Minibinder variants against a Propionibacteriaceae toxin-antitoxin protein

The site posed a mixed chemical problem: a binder had to cover hydrophobic helix faces while accommodating charged side chains and exposed backbone beside them. The target was a protein, or possibly one domain, from a Propionibacteriaceae toxin-antitoxin system. All structures and binding effects came from computation, not measurement.

Target sequence: MRPDVLSSAVAAPFAVFDGHEAFPTLAAKAARLAFGVAEAQAFEDGNKRLALESALLFLEINGAVLDMSQDHAAHLIWSVATKDVSLDQLIIEFSSCITISTV

Starting binder, 65 residues: MNRFERVMARRLADEVPPADIRALGESLEAAPSLVEAVLRLARFQQAHRATDEDMYEAIRRRRNR

Binder helices 1 and 3 covered most of the hydrophobic surface, while helix 4 lay against target K48, Q70, D71 and W78. Each round mutated the incumbent, the best design so far, and only mutations that improved on it were carried forward.

Round 1 made A50→L in the loop before helix 4. According to the prediction, this variant bound far better than the start, and it became the incumbent. Both side chains rested on target R49, and leucine may have covered more of its aliphatic stem. Binder Y56 also gained contacts with target K48 and A74.

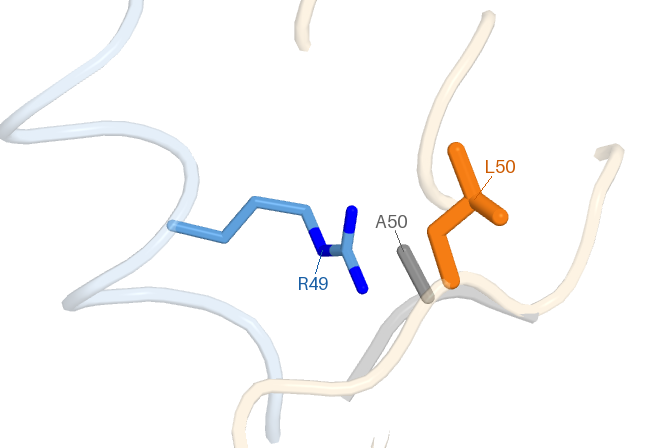
A50→L beside target R49, with the old side chain gray, the new one orange and target residues blue. Throughout, dashed lines are the polar contacts of just the one model drawn; the text counts only contacts that most of the models share.

Round 2 made Q45→S in helix 3, and the predicted consequence was a loss of binding. Glutamine had lain against target R49 and L50 and hydrogen-bonded to E53. Serine only grazed R49 and E53, apparently too short to span the gap.

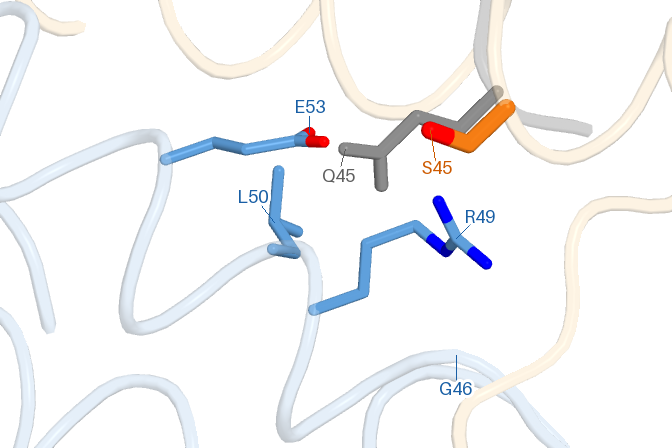
Q45→S with target G46, R49, L50 and E53.

Round 3 made D52→Q at the start of helix 4. Per the model, binding fell sharply below the incumbent's. Aspartate had formed a salt bridge with target K48 and hydrogen bonds to the backbone of K48 and R49. Of these, glutamine kept only the K48 backbone bond. A short carboxylate probably suited the exposed amides where this target helix begins.

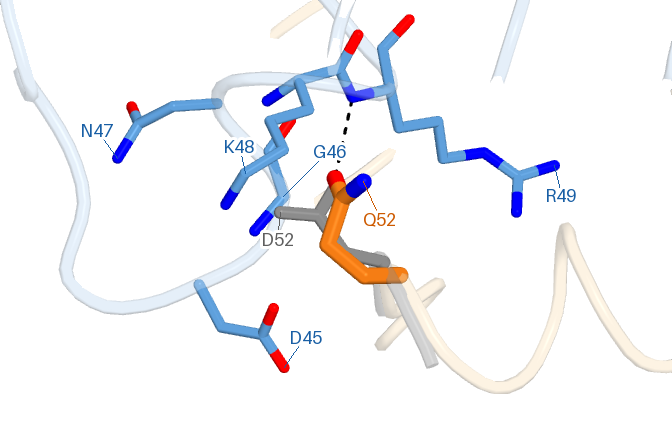
D52→Q with target residues D45 through R49.

Round 4 added Y56→P and R63→L to helix 4, for a predicted weakening of binding. Tyrosine's contacts with target K48, A74 and W78 vanished, as did arginine's salt bridge to target D71, and neither replacement found a lasting partner. Proline may also have strained the helix.

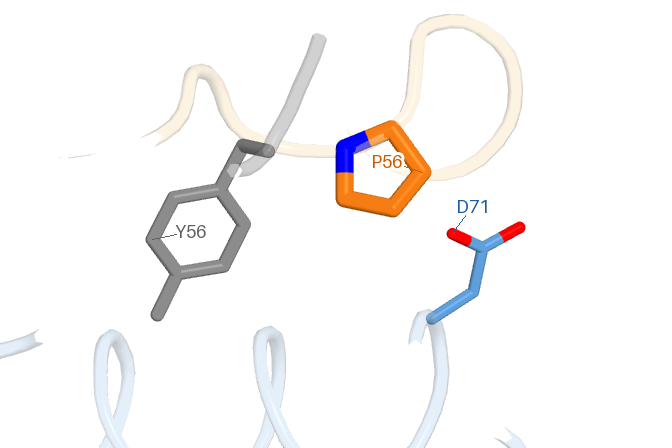
Y56→P with target D71, the old binder superimposed on the new pose.

Round 5 combined R3→E in helix 1 with L50→I in the loop, giving a much weaker predicted hit than the incumbent. Arginine had hydrogen-bonded to the backbone of target E60, whereas glutamate set a like charge beside that residue. Isoleucine still touched target R49. Repulsion was a plausible cause, though neither mutation was isolated.

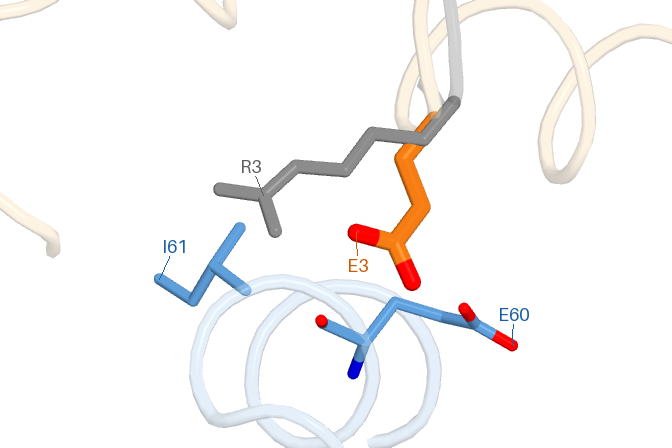
R3→E with target E60 and I61.

Round 6 made D52→L, and the variant was predicted to bind worse than the incumbent. Leucine traded the salt bridge and backbone hydrogen bonds for packing against target K48, R49, A74, I77 and W78. That packing may have partly compensated, since the loss was smaller than with glutamine.

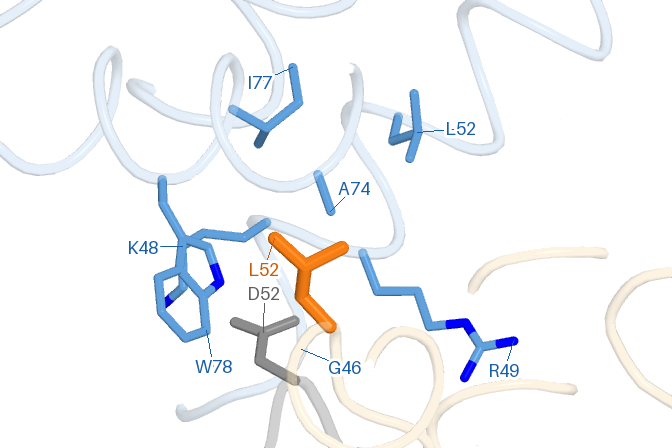
D52→L with target K48, R49, A74, I77 and W78.

Round 7 paired E15→G, in the loop after helix 1, with L34→E in helix 3. The computed consequence was a large loss. In the incumbent, E15 had formed a salt bridge with target R49, and L34 had nestled among target V10, F14 and F58. A carboxylate would likely suit that greasy patch poorly, but the variant could not be placed reliably, so its contacts were unknown.

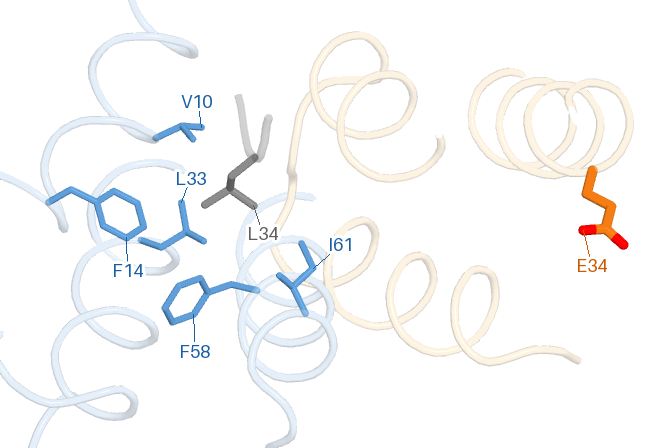
L34→E near target V10, F14 and F58, the variant superimposed on the earlier design's pose.

Round 8 made R11→Y in helix 1 and I59→H in helix 4. Modelled binding moved downward. Tyrosine lay against target L56 and Q70 without arginine's salt bridge to E53 or hydrogen bond to Q70. Histidine kept isoleucine's contact with target Q70 but lost D71. The cost could not be assigned to either mutation alone.

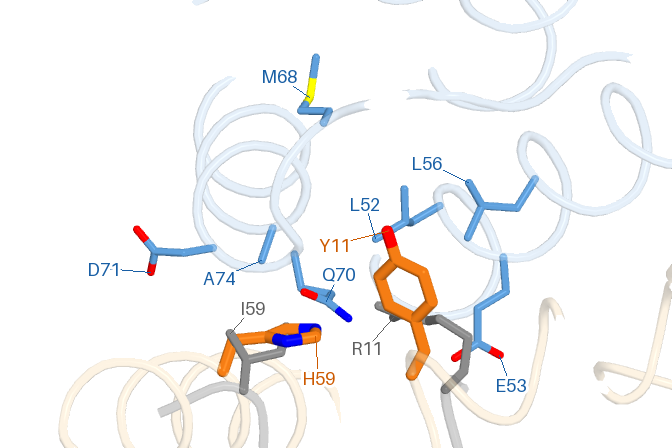
R11→Y and I59→H with target E53, L56, Q70 and D71.

Round 9 added L34→F and Q45→M to helix 3, which made computed binding weaker. Phenylalanine extended leucine's contacts to target L33, L57 and I61, while binder L28 and V38 lost touch with target L57 and L6, respectively. Methionine preserved glutamine's packing but not its hydrogen bond to target E53. Crowding, the missing bond or both could have been responsible.

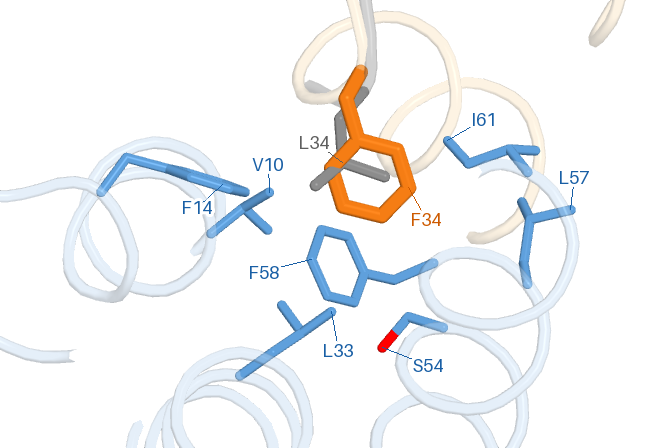
L34→F with target V10, F14, L33, L57, F58 and I61.

Round 10 made I59→S, yielding a weaker predicted hit. Isoleucine had leaned on target Q70 and D71, which serine scarcely reached, and binder Y56 lost its hydrogen bond to target A74. Nonpolar bulk seemed useful here even against polar neighbours.

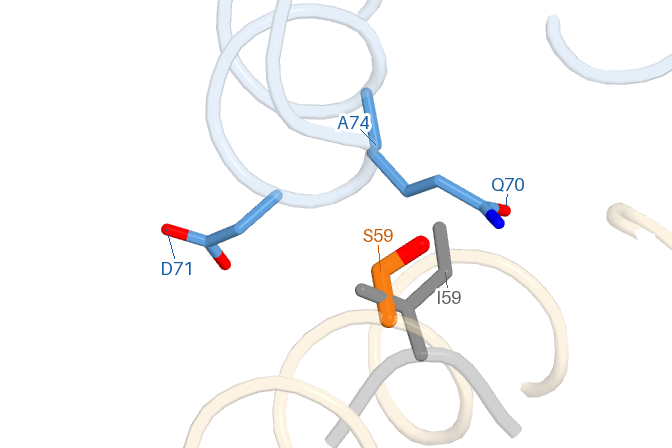
I59→S with target Q70, D71 and A74.

Round 11 combined E15→Q with D52→V. According to the prediction, the variant bound far worse than the incumbent. Glutamine reduced the salt bridge with target R49 to a hydrogen bond. Valine touched target K48, R49 and W78 but made none of aspartate's polar bonds. Both basic target residues had thus lost an acidic partner, a likely source of the decline.

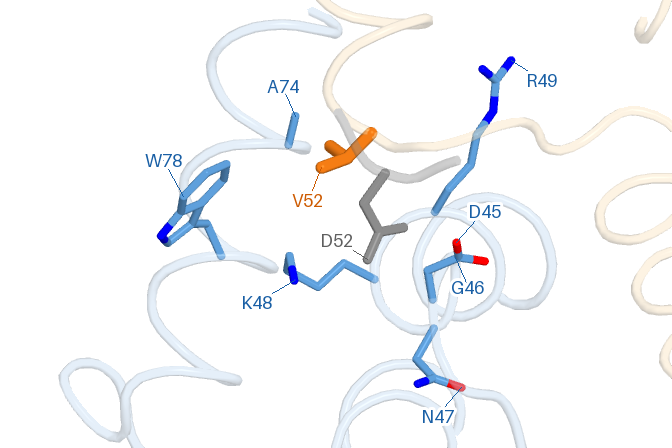
D52→V with target N47, K48, R49 and W78.

Round 12 made R11→I and I59→Q, with a predicted loss in complex formation. Binder I11 touched target E53 and L56 without arginine's polar bonds. Binder Q59 retained the packing at its position and added a hydrogen bond to the backbone of target D71, while binder Q45 lost its bond to target E53. These exchanges did not single out a cause.

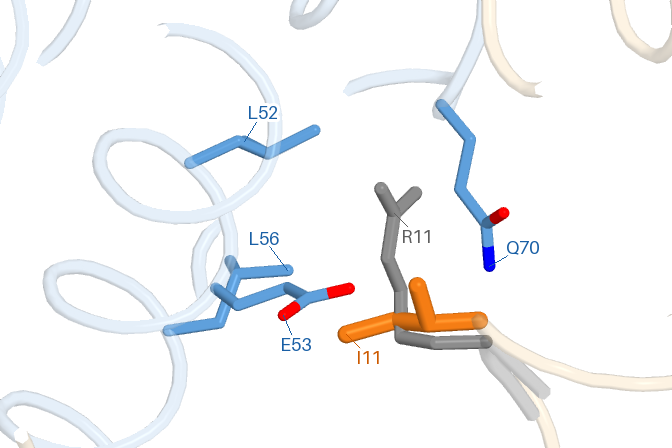
R11→I with target L52, E53, L56 and Q70.

Round 13 made R11→F and L50→D. Per the model, binding dropped steeply. Phenylalanine lay against target L52, E53, L56 and Q70 and gave up the salt bridge. Aspartate stayed against target R49 but formed no salt bridge with it, so leucine's nonpolar cover may have been surrendered for little return.

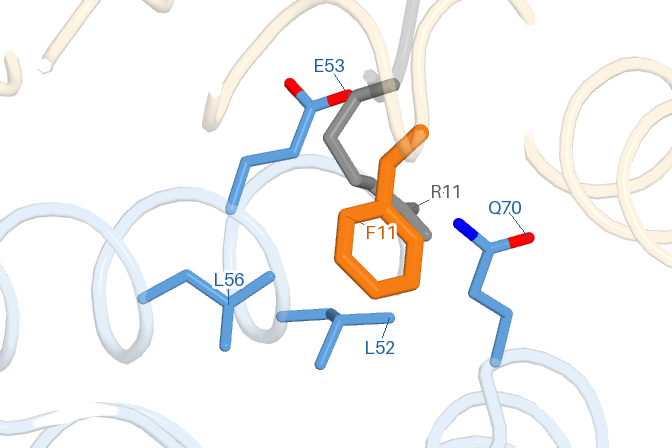
R11→F with target L52, E53, L56 and Q70.

Round 14 added E15→I and D52→T, leaving predicted binding much weaker. Isoleucine only brushed target R49, glutamate's former partner. Threonine kept a hydrogen bond to the backbone of target K48 but lost the salt bridge and the bond to the R49 backbone. Removing both acids again appeared costly.

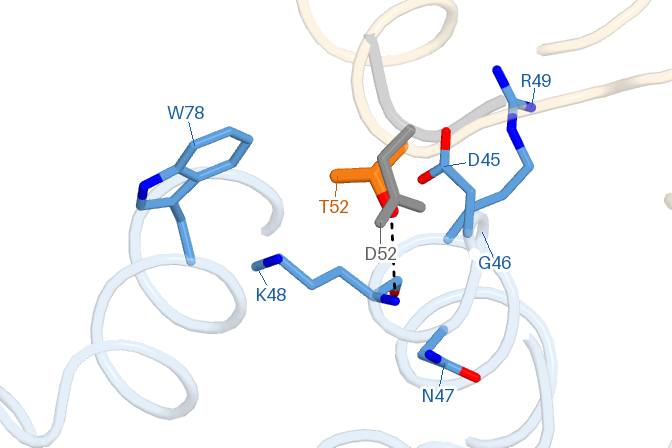
D52→T with target N47, K48, R49 and W78.

Round 15 paired Q46→R in helix 3 with R63→P in helix 4, a weaker hit than the incumbent in the model. Binder R46 still rested on target F43 but lacked glutamine's hydrogen bond to the backbone of target D45. Proline removed the salt bridge to target D71, and the one between binder R11 and target E53 also disappeared. Any of these polar losses could have contributed.

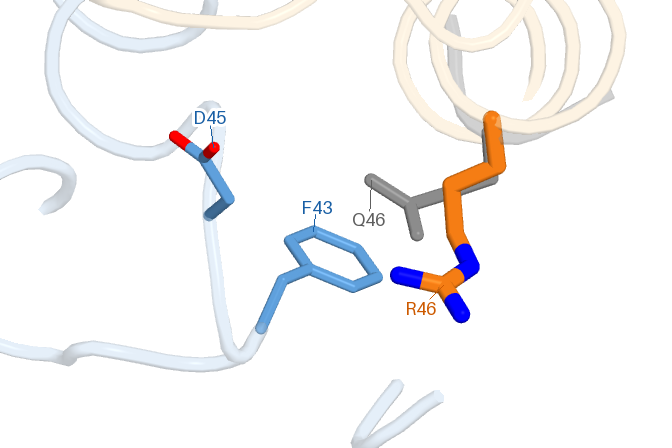
Q46→R with target F43 and D45.

Round 16 combined R11→Y with Y56→L. The variant was predicted to bind far better and became the incumbent. Binder Y11 covered target L52, L56 and Q70 without arginine's salt bridge, while binder L56 kept only target W78 among the old tyrosine's partners. Binder V7, M8 and R10 gained contacts with target L56, E53 and M68, respectively, suggesting that helix 1 had settled more closely. R11→Y had also appeared in the losing pair of round 8, so the accompanying mutation mattered, though the contacts did not fully explain how.

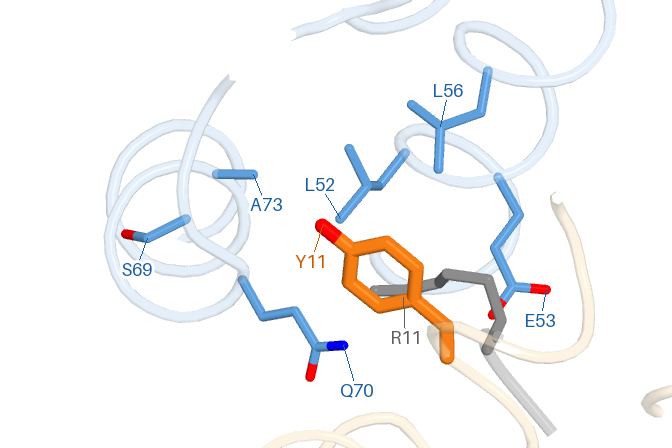
R11→Y with target L52, E53, L56 and Q70.

Round 17 made R10→N in helix 1 and L39→H in helix 3. The computed consequence was a gain, and this variant became the incumbent. Asparagine kept the backbone hydrogen bond to target Q70 but lost arginine's bond to target M68. Histidine exchanged leucine's contacts with target M1 and P3 for packing against L6 and a hydrogen bond to S7. That polar pairing may have helped, but the mutations were not tested separately.

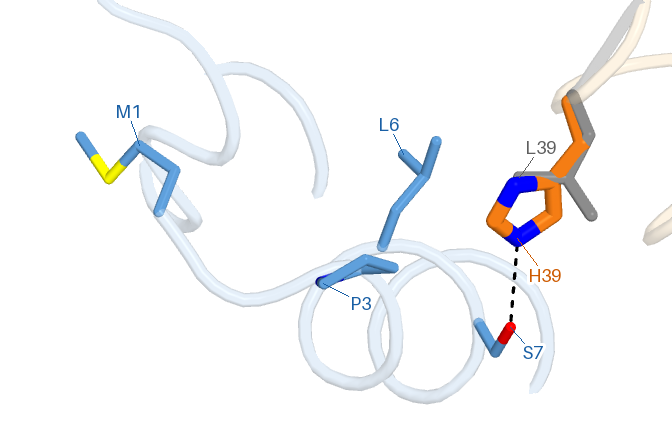
L39→H with target M1, P3, L6 and S7.

Round 18 made D54→P in helix 4. Modelled binding fell far below the new incumbent's. Both residues only skimmed target R49, so direct contacts did not explain the loss. Proline probably distorted the helix, consistent with binder D52 and Q46 losing hydrogen bonds to the backbone of target N47 and D45, respectively.

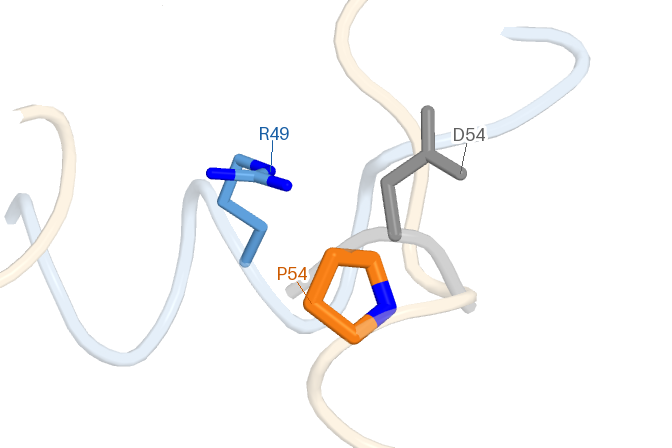
D54→P with target R49.

Round 19 added M8→Y in helix 1 and I59→Q in helix 4, making predicted binding much weaker. Tyrosine kept methionine's contact with target E53 and bonded to its backbone, but binder Q45 lost its own bond to that residue. Glutamine lost isoleucine's contact with target D71. The larger ring may have disturbed its surroundings, although its share of the loss was unresolved.

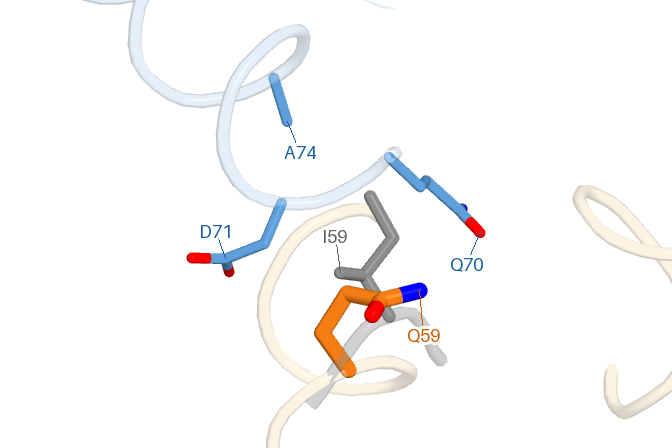
I59→Q with target Q70, D71 and A74.

The best design overall was the round 17 variant, carrying R10→N, R11→Y, L39→H, A50→L and Y56→L. It was predicted to bind far better than the start, with a confidently modelled interface.

Final sequence: MNRFERVMANYLADEVPPADIRALGESLEAAPSLVEAVHRLARFQQAHRLTDEDMLEAIRRRRNR

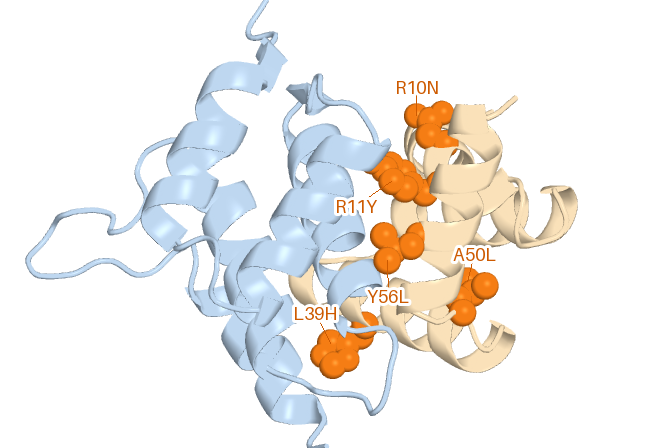
The final complex, with the target pale blue, the binder pale orange and side chains that differ from the start shown as orange spheres.

The predictions favored a broad nonpolar face with precisely placed polar groups. Binder F4 covered target L57 and I61, binder L34 sat among target V10, F14 and F58, and binder V38, L41 and A42 continued the packing along helix 3. Single mutations supported leucine at binder position 50 against target R49, glutamine at 45 reaching target E53, isoleucine at 59 against target Q70 and D71, and aspartate at 52 meeting both the charge and the backbone of target K48.

Paired mutations gave less direct support for binder Y11 with L56, for N10 with H39, and for keeping the salt bridges from binder E15 and R63 to target R49 and D71. The predictions argued against proline in helix 4, a neutral residue at 52 and a small side chain at 45 or 59. Less certainly, they also disfavored an acid at binder position 3 beside target E60, at 34 in the hydrophobic patch, or at 50 against target R49.